The target is the ferredoxin-type protein NapF from Pseudomonadota.

Target sequence: MDRLDTSRRAFLRGRLTPPEPPPIRPPWAKAEPEFTTACTRCQACLPACPAGILRLANDGYPQVDFSLGECTFCRACIDACTHGAFLAPDEARPWNHVAAVGAGCLGLQGVYCRSCGDVCQPGAISFGFGSRALPIPSIDPAACTGCGACIAACPAAAISTVTATSAEDAAT

Starting minibinder: YRRYLKYYKLVLKKYYAQRKKKRRFRRMLKTSKNKTTRKIARRRLRRARRLMRQYRRMLRELVRKLLAELQ

In silico complex, binder last:
Amino acid sequence: MDRLDTSRRAFLRGRLTPPEPPPIRPPWAKAEPEFTTACTRCQACLPACPAGILRLANDGYPQVDFSLGECTFCRACIDACTHGAFLAPDEARPWNHVAAVGAGCLGLQGVYCRSCGDVCQPGAISFGFGSRALPIPSIDPAACTGCGACIAACPAAAISTVTATSAEDAAT
Amino acid sequence: YRRYLKYYKLVLKKYYAQRKKKRRFRRMLKTSKNKTTRKIARRRLRRARRLMRQYRRMLRELVRKLLAELQ
Repeated sequence: MDRLDTSRRAFLRGRLTPPEPPPIRPPWAKAEPEFTTACTRCQACLPACPAGILRLANDGYPQVDFSLGECTFCRACIDACTHGAFLAPDEARPWNHVAAVGAGCLGLQGVYCRSCGDVCQPGAISFGFGSRALPIPSIDPAACTGCGACIAACPAAAISTVTATSAEDAAT
Repeated sequence: YRRYLKYYKLVLKKYYAQRKKKRRFRRMLKTSKNKTTRKIARRRLRRARRLMRQYRRMLRELVRKLLAELQ
């Protein structure tokens, strides 16, 4: 327990526990303050997901774990929710994130791999060839649905989610 | 290299995870009467098979790289 940090804003906390990444809520979940206000933590959505990718975050609210699999956009989690924690799927996108390839990619490390492309249904992943003549994935943020299939498939865990509000930056 | 051995272990872990999923989804196709569940299981089975082929190719390539390091 360290209580010194609040007296000097966050400046004195620089060496403390690094911030955890925010959990990714189920598809079409309302924005964070509204989602956690509406969600009663009843857990009905967890067993409803046929892909089995929903689990509890540390805050007791549902989150998506793409290491377990992909979202198929089937709406089962929304149908199970009786508390209005979700947007209407016809009126909104499922998420504001897209996939992004990091430096741990095996192609960048000199090992042939096309696993992410093999599972990308929207065709958002294309492969160029670097100086080593190995396929290097590029993700088109405009085509990416955020489903997480490539994250689950990546053996090096080199693919993460990034906010789509910087879609042009993510494309470079 | 020790790097290639690390990558071999990572890919092998993913390969066996997909083999387990393949068995599960094949079983679901045999036993489930729910149309939505069967449709998802068929798609997941095809994906597991594709990933297993890709991982198997990668494992062969990694073995070749490891053997080349011994020469």

Structures and mutational effects alike come from computational prediction rather than measurement.

## Step 1: positions 14 and 50

The binder's lysine 14 goes to leucine and arginine 50 to histidine. Lys14 lies against the target's Pro155 and hydrogen-bonds to the Ala152 backbone, while Arg50 bonds to the backbone of target Asp118.

Computed binding goes down, so the starting design remains the template. His50 still bonds to Asp118, but Leu14 makes only nonpolar contact with target Ala153, Cys154 and Pro155. Losing a hydrogen-bond donor at 14 may be the cost, though the two mutations cannot be separated.

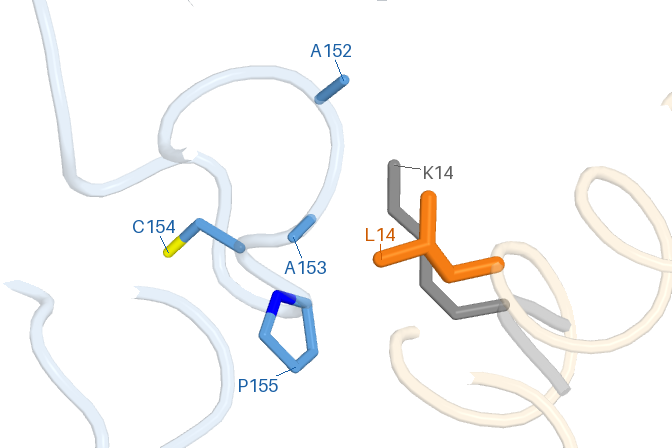
Lysine 14 to leucine beside target Ala152 through Pro155, with the old side chain gray, the new one orange and the target blue. Dashes in these pictures mark polar contacts in a single prediction; the discussion ignores those that don't recur across predictions.

## Step 2: positions 51 and 55

Leucine 51 becomes lysine and tyrosine 55 becomes phenylalanine. Leu51 sits among the target's Ser115, Val119 and Ala153; Tyr55 rests on target Pro155 and bonds to the Ala153 backbone.

The pair is predicted to be strongly deleterious and is dropped. No reliable complex emerges to inspect. Plausibly, lysine brings a charge into a largely nonpolar patch, while phenylalanine lacks the hydroxyl for the backbone bond.

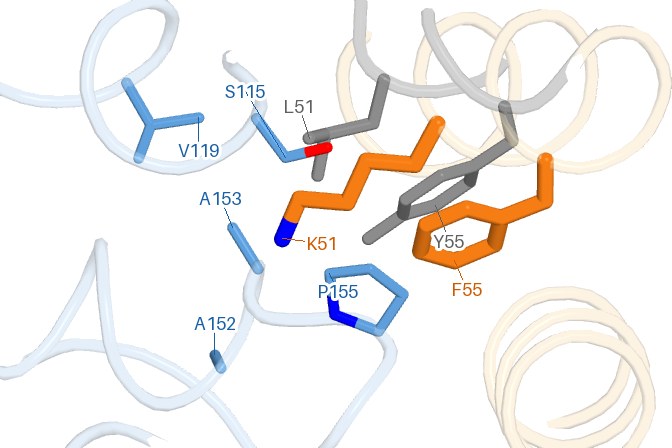
Leucine 51 to lysine and tyrosine 55 to phenylalanine, with target Ser115, Val119, Ala153 and Pro155.

## Step 3: position 44

Arginine 44, which only grazes the target's Ala51 and Glu70, is changed to methionine.

This is a better predicted binder and becomes the template. Met44 lies against Glu70, and nearby the binder's Phe25, Met28 and Ile40 now reach target Ala51, Pro50 and Cys74, respectively. Replacing an underused charge with a flexible, nonpolar side chain probably lets this end of the binder settle closer.

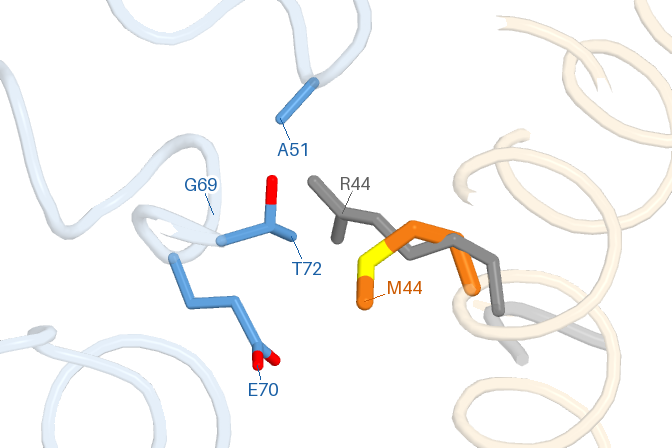
Arginine 44 to methionine, with target Ala51, Glu70 and Thr72.

## Step 4: positions 10, 14, 44 and 51

Here leucine 10 goes to isoleucine, lysine 14 to phenylalanine, methionine 44 to glutamine and leucine 51 to tyrosine. On the target, Leu10 skims Pro155 and Ala156, Lys14 holds Ala152 and Pro155, Met44 meets Glu70, and Leu51 covers Val119 and Ala153.

The calculation strongly disfavors the set, and the template stays. With no dependable placement of the binder, the cause is uncertain. Tyrosine may be too large for position 51, and position 14 again loses its donor.

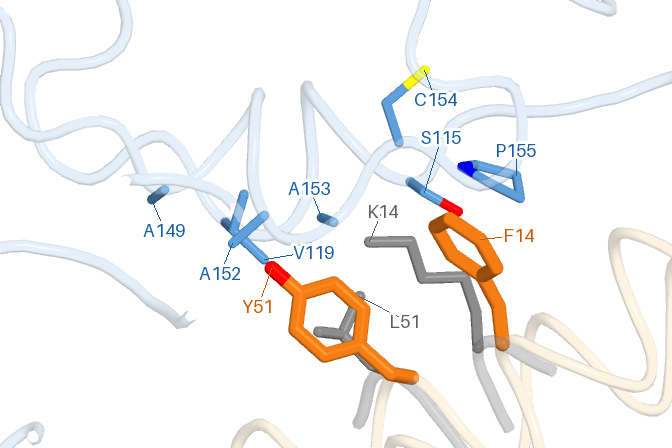
Lysine 14 to phenylalanine and leucine 51 to tyrosine, with target Ser115, Val119 and Ala152 through Pro155.

## Step 5: positions 54 and 61

Glutamine 54 is mutated to isoleucine and glutamate 61 to glutamine. Gln54 touches and hydrogen-bonds to the target's Asp118, whereas Glu61 has no consistent partner.

Computed binding goes up, and both are carried forward. Ile54 stays against Asp118 without the bond, and Gln61 lies on target Tyr112 and bonds to its backbone. The binder's Lys65 gains a bond to the target's Gly110 backbone, and binder Met58 takes over from Tyr55 on target Pro155. Glutamine's ability to donate a hydrogen bond could help, as could the less polar surface at 54.

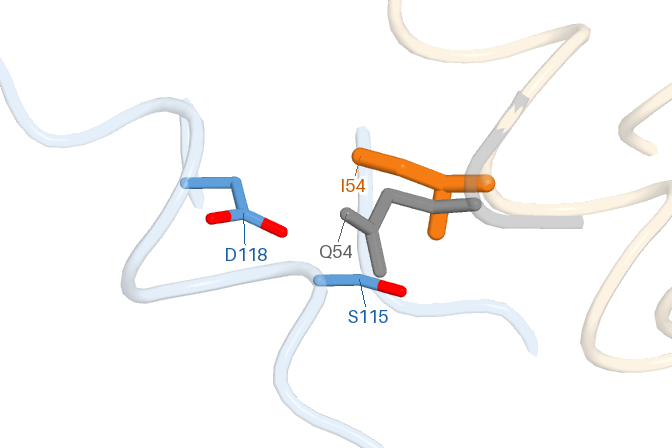
Glutamine 54 to isoleucine, with target Ser115 and Asp118.

## Step 6: positions 44 and 61

Methionine 44 goes to histidine, as does glutamine 61. The former contacts the target's Glu70, and the latter its Tyr112.

The variant is predicted to bind far worse and is set aside. His44 shifts to target Ala51 and Thr72, His61 has no stable contact, and binder Lys65 loses its bond to target Gly110. Although binder Phe25 gains target Pro50, the rigid rings seem to fit less well than the flexible chains they replace. Either could be responsible.

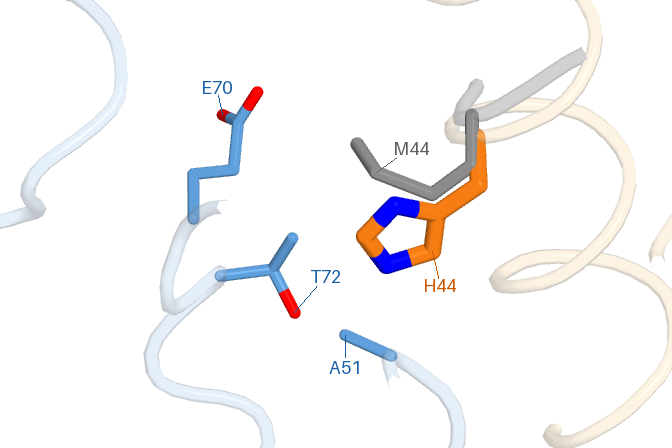
Methionine 44 to histidine, with target Ala51, Glu70 and Thr72.

## Step 7: positions 43 and 58

Arginine 43 becomes phenylalanine and methionine 58 becomes isoleucine. Arg43 forms a salt bridge with the target's Glu70, and Met58 contacts target Cys113 and Pro155.

The pair is predicted to be beneficial, giving a new template. Phe43 lies across target Thr72 and Gln121, while Ile58 fits against target Leu106 and Cys113. Binder Tyr55 regains target Pro155, and binder Lys14 adds a bond to the Cys154 backbone. The binder's Tyr7 picks up target Ala156 but loses its bond to Gln109 and, like binder Leu62, leaves Val111. Improved nonpolar fit apparently outweighs these losses and the salt bridge.

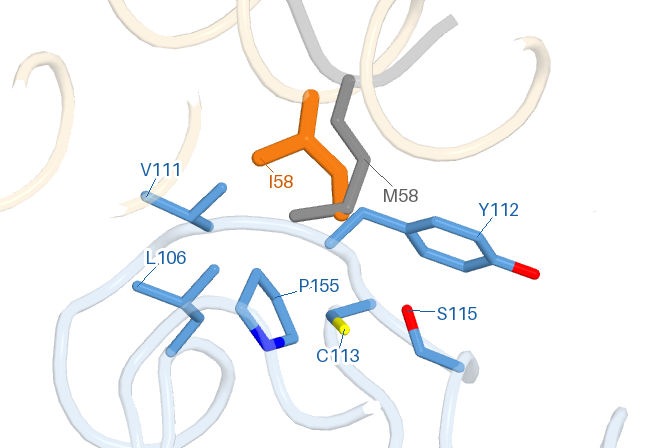
Methionine 58 to isoleucine, with target Leu106, Cys113 and Pro155.

## Step 8: position 43

Phenylalanine 43, resting on the target's Thr72 and Gln121, is changed to histidine.

Computed binding is essentially unchanged, and phenylalanine stays. His43 only brushes target Glu70, Thr72 and Gln121, so close contact here appears dispensable. That hints that Ile58, or simply removing the arginine, mattered more in the previous step.

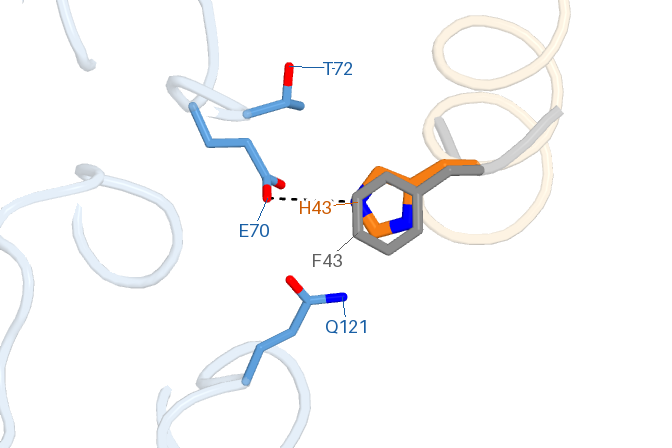
Phenylalanine 43 to histidine, with target Glu70, Thr72 and Gln121.

## Step 9: positions 7, 14, 55 and 61

Tyrosine 7 goes to glutamine, lysine 14 to proline, tyrosine 55 to isoleucine and glutamine 61 to serine. Tyr7 covers the target's Leu106, Gln109 and Ala156. Lys14 and Tyr55 flank target Pro155 and bond to the backbone before it, and Gln61 engages target Val111 and Tyr112.

The result is a poorer predicted binder and is not kept. Gln7 retains only Leu106, Pro14 touches Pro155 without bonding, Ile55 scarcely reaches it, and Ser61 falls away. Binder Lys65 also disengages, although Leu62 returns to target Val111. The lost backbone bonds are a likely cause, and proline may distort the first helix too.

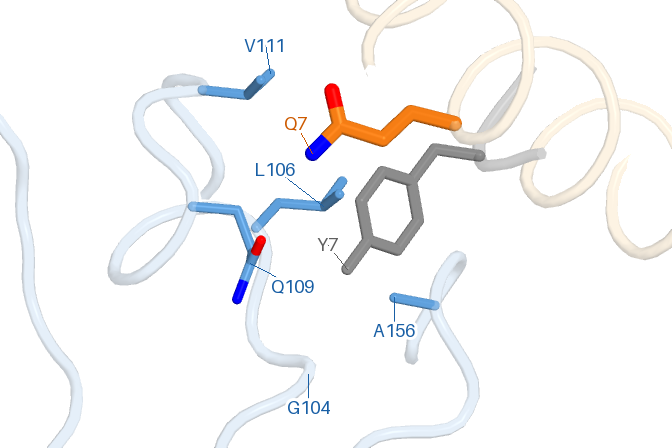
Tyrosine 7 to glutamine, with target Leu106, Gln109, Val111 and Ala156.

## Step 10: positions 7, 18, 21 and 40

The mutations are tyrosine 7 to leucine, glutamine 18 to tryptophan, lysine 21 to arginine and isoleucine 40 to valine. On the target, Tyr7 contacts Leu106, Gln109 and Ala156, Lys21 bonds to the Leu68 backbone, and Ile40 touches Pro50 and Cys74. Gln18 has no regular partner.

The calculation favors this set, and all four enter the template. Leu7 keeps Leu106 and Gln109. Trp18 lies on target Ala152 and bonds to its backbone, Arg21 bonds to the backbone of both Ser67 and Leu68, and Val40 adds target Ala51. The binder's Thr36 and Thr37 reach target Cys74 and Pro50, and Leu62 regains Val111, though Lys14 loses its bond to Cys154. New donors and a closer fit around the smaller valine could each contribute.

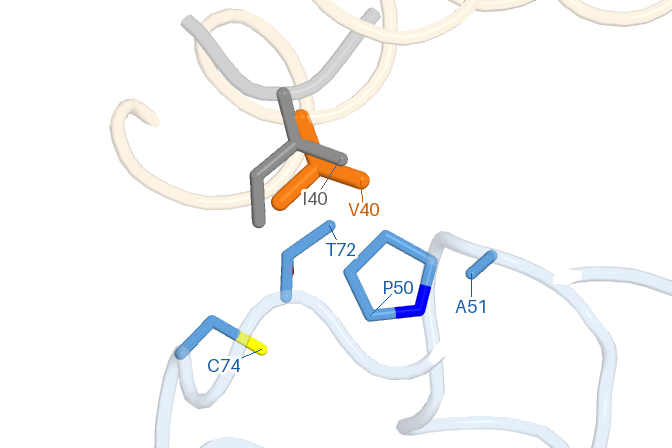
Isoleucine 40 to valine, with target Pro50, Ala51, Thr72 and Cys74.

## Step 11: positions 55 and 65

Tyrosine 55 and lysine 65 each go to tryptophan. Tyr55 bonds to the target's Ala153 backbone beside Pro155, and Lys65 bonds to its Gly110 backbone beside Val111.

Computed binding goes down sharply, so neither is retained. Trp55 keeps the bond and adds contact with Ala153, and binder Lys14 regains target Cys154. However, Trp65 holds only Val111, while binder Gln61 loses target Tyr112 and Leu62 loses Val111. One or both bulky rings may be levering the end of the second helix away.

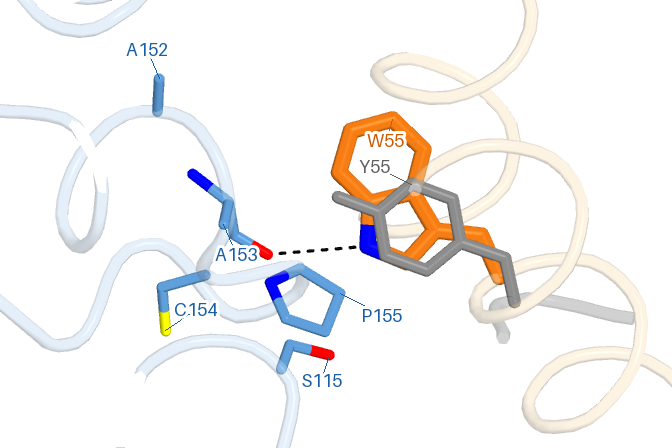
Tyrosine 55 to tryptophan, with target Ser115 and Ala152 through Pro155.

## Step 12: position 4

Tyrosine 4, which leans on the target's Val111, becomes leucine.

The mutation is predicted to be neutral, and the template is unchanged. Leu4 makes no lasting contact, but binder Arg3 bonds to the target's Gln109 backbone and Phe43 touches target Glu70. Either the tyrosine contributes little or these gains offset it.

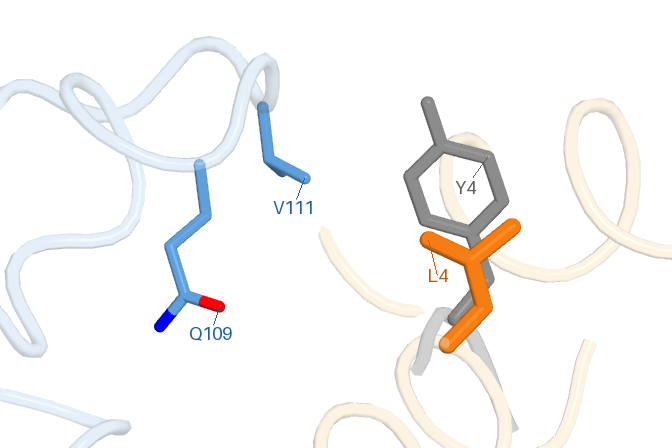
Tyrosine 4 to leucine, with target Gln109 and Val111.

## Step 13: positions 62 and 65

Leucine 62 goes to isoleucine and lysine 65 to glutamine. Both original residues touch the target's Val111, and Lys65 also bonds to the Gly110 backbone.

The variant is predicted to bind about as well and is not adopted. Ile62 keeps Val111, while Gln65 lets go of the target. The lysine's bond thus looks expendable, which suggests that bulk, more than the loss of that bond, hurt in step 11.

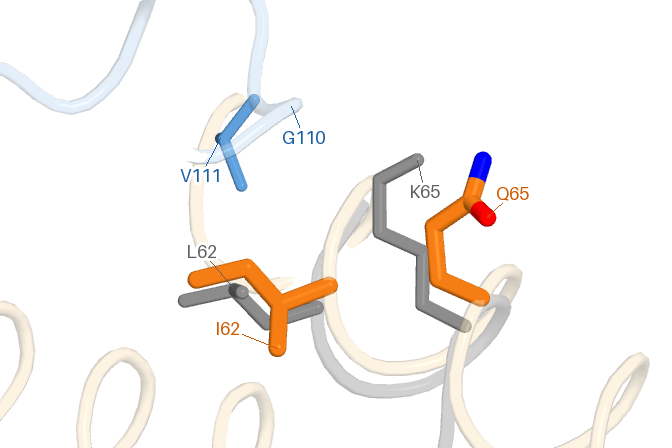
Leucine 62 to isoleucine and lysine 65 to glutamine, with target Gly110 and Val111.

## Step 14: position 14

Lysine 14, bonded to the target's Ala152 backbone and lying against Pro155, is mutated to histidine.

The calculation shows no real preference, so lysine remains. His14 stays on Pro155 and bonds to the backbone of target Cys154 and Pro155 instead. Unlike the leucine, phenylalanine and proline tried here alongside other mutations, histidine has a side chain that can hydrogen-bond, which may be what this position needs.

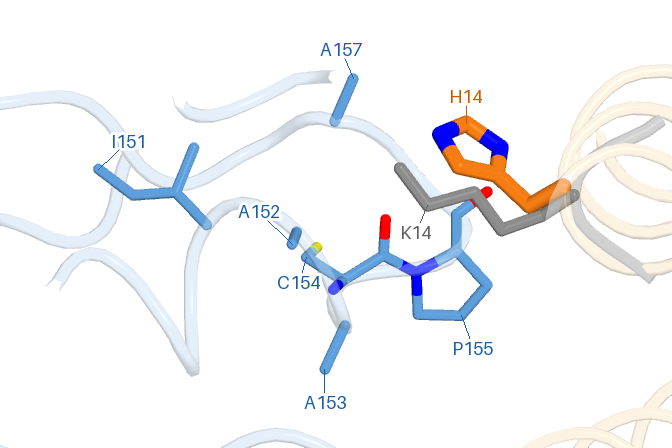
Lysine 14 to histidine, with target Ala152, Cys154 and Pro155.

## Step 15: position 50

The binder's arginine 50, now in a salt bridge with target Asp118, becomes glutamine.

Computed binding hardly moves, and the template keeps arginine. Gln50 bonds to the Asp118 backbone, while binder Ile54 and Phe43 pick up target Ser115 and Glu70. A neutral polar group seems sufficient here.

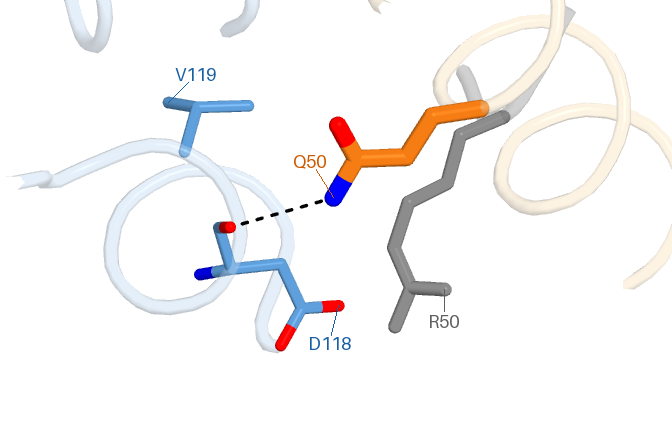
Arginine 50 to glutamine, with target Asp118 and Val119.

## Step 16: positions 4, 6, 18 and 61

Tyrosine 4 goes to leucine, lysine 6 to arginine, tryptophan 18 to tyrosine and glutamine 61 to glutamate. On the target, Tyr4 touches Val111, Trp18 bonds to Ala152, and Gln61 engages Val111 and Tyr112; Lys6 has no steady partner.

Together they are predicted to be neutral and are not carried forward. Tyr18 preserves the backbone bond and adds target Ala153, suggesting that either aromatic donor serves. Leu4 and Arg6 stay clear of the target, Glu61 makes only glancing contact, and binder Lys65 disengages, while Arg3 again bonds to target Gln109. Unless these changes compensate for one another, Gln61 matters less than its contacts imply.

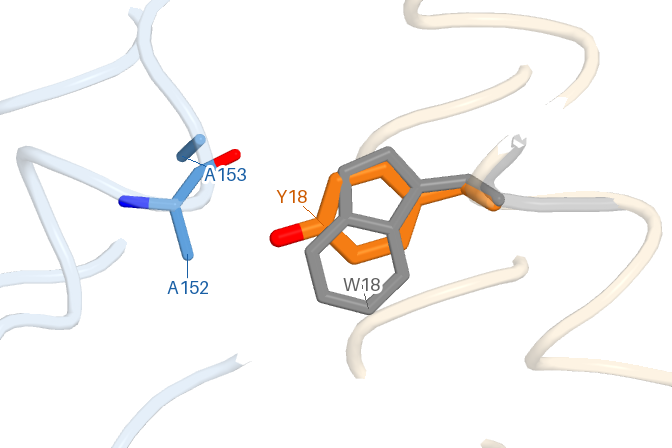
Tryptophan 18 to tyrosine, with target Ala152 and Ala153.

## The final design

The best design is the template from step 10, which carries the mutations of steps 3, 5, 7 and 10. It has a confidently modelled interface and is predicted to bind far better than the start.

Final sequence: YRRYLKLYKLVLKKYYAWRKRKRRFRRMLKTSKNKTTRKVARFMLRRARRLMRIYRRILRQLVRKLLAELQ

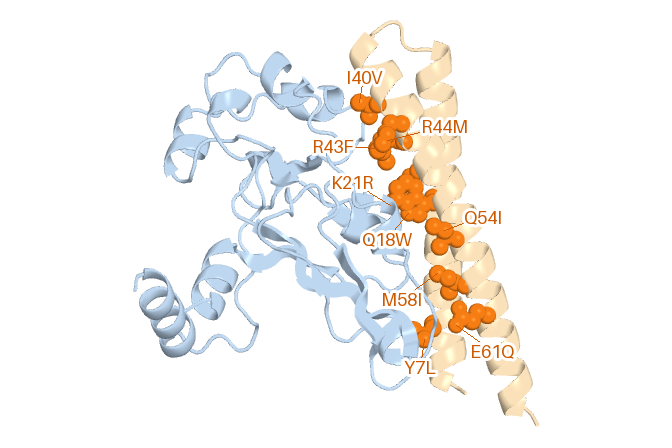
The final complex, with the target pale blue, the binder pale orange and the side chains that differ from the start as orange spheres.

## What NapF wants from a binder

The predictions favor side chains that combine nonpolar contact with hydrogen bonds to the target's backbone. Around target Ala152 through Pro155, that means lysine or histidine at binder position 14, tryptophan or tyrosine at 18, and tyrosine at 55, with Val11 against the proline. Binder Arg21 similarly engages target Ser67 and Leu68, while Arg47 bonds to the Val119 backbone and pairs with Glu70, although 11 and 47 were never varied.

Elsewhere, moderately sized nonpolar residues are favored: binder Leu51 on target Val119 and Ala153, Ile54 beside Asp118, Ile58 on Leu106 and Cys113, and Leu7 on Leu106. The clearest single gain comes from Met44 beside target Glu70, which appears to bring binder residues 25, 28 and 40 onto the target's Pro50, Ala51 and Cys74. Binder positions 4, 43, 50, 62 and 65 tolerate the modest substitutions tried, and the salt bridges from 43 and 50 look optional.

The calculations argue against charge or bulk at binder position 51, losing the donor at 14 or 55, histidine at 44 and 61 together, and tryptophan at 55 and 65 together. Each of these warnings comes from combined mutations, so the blame on any one residue remains an inference.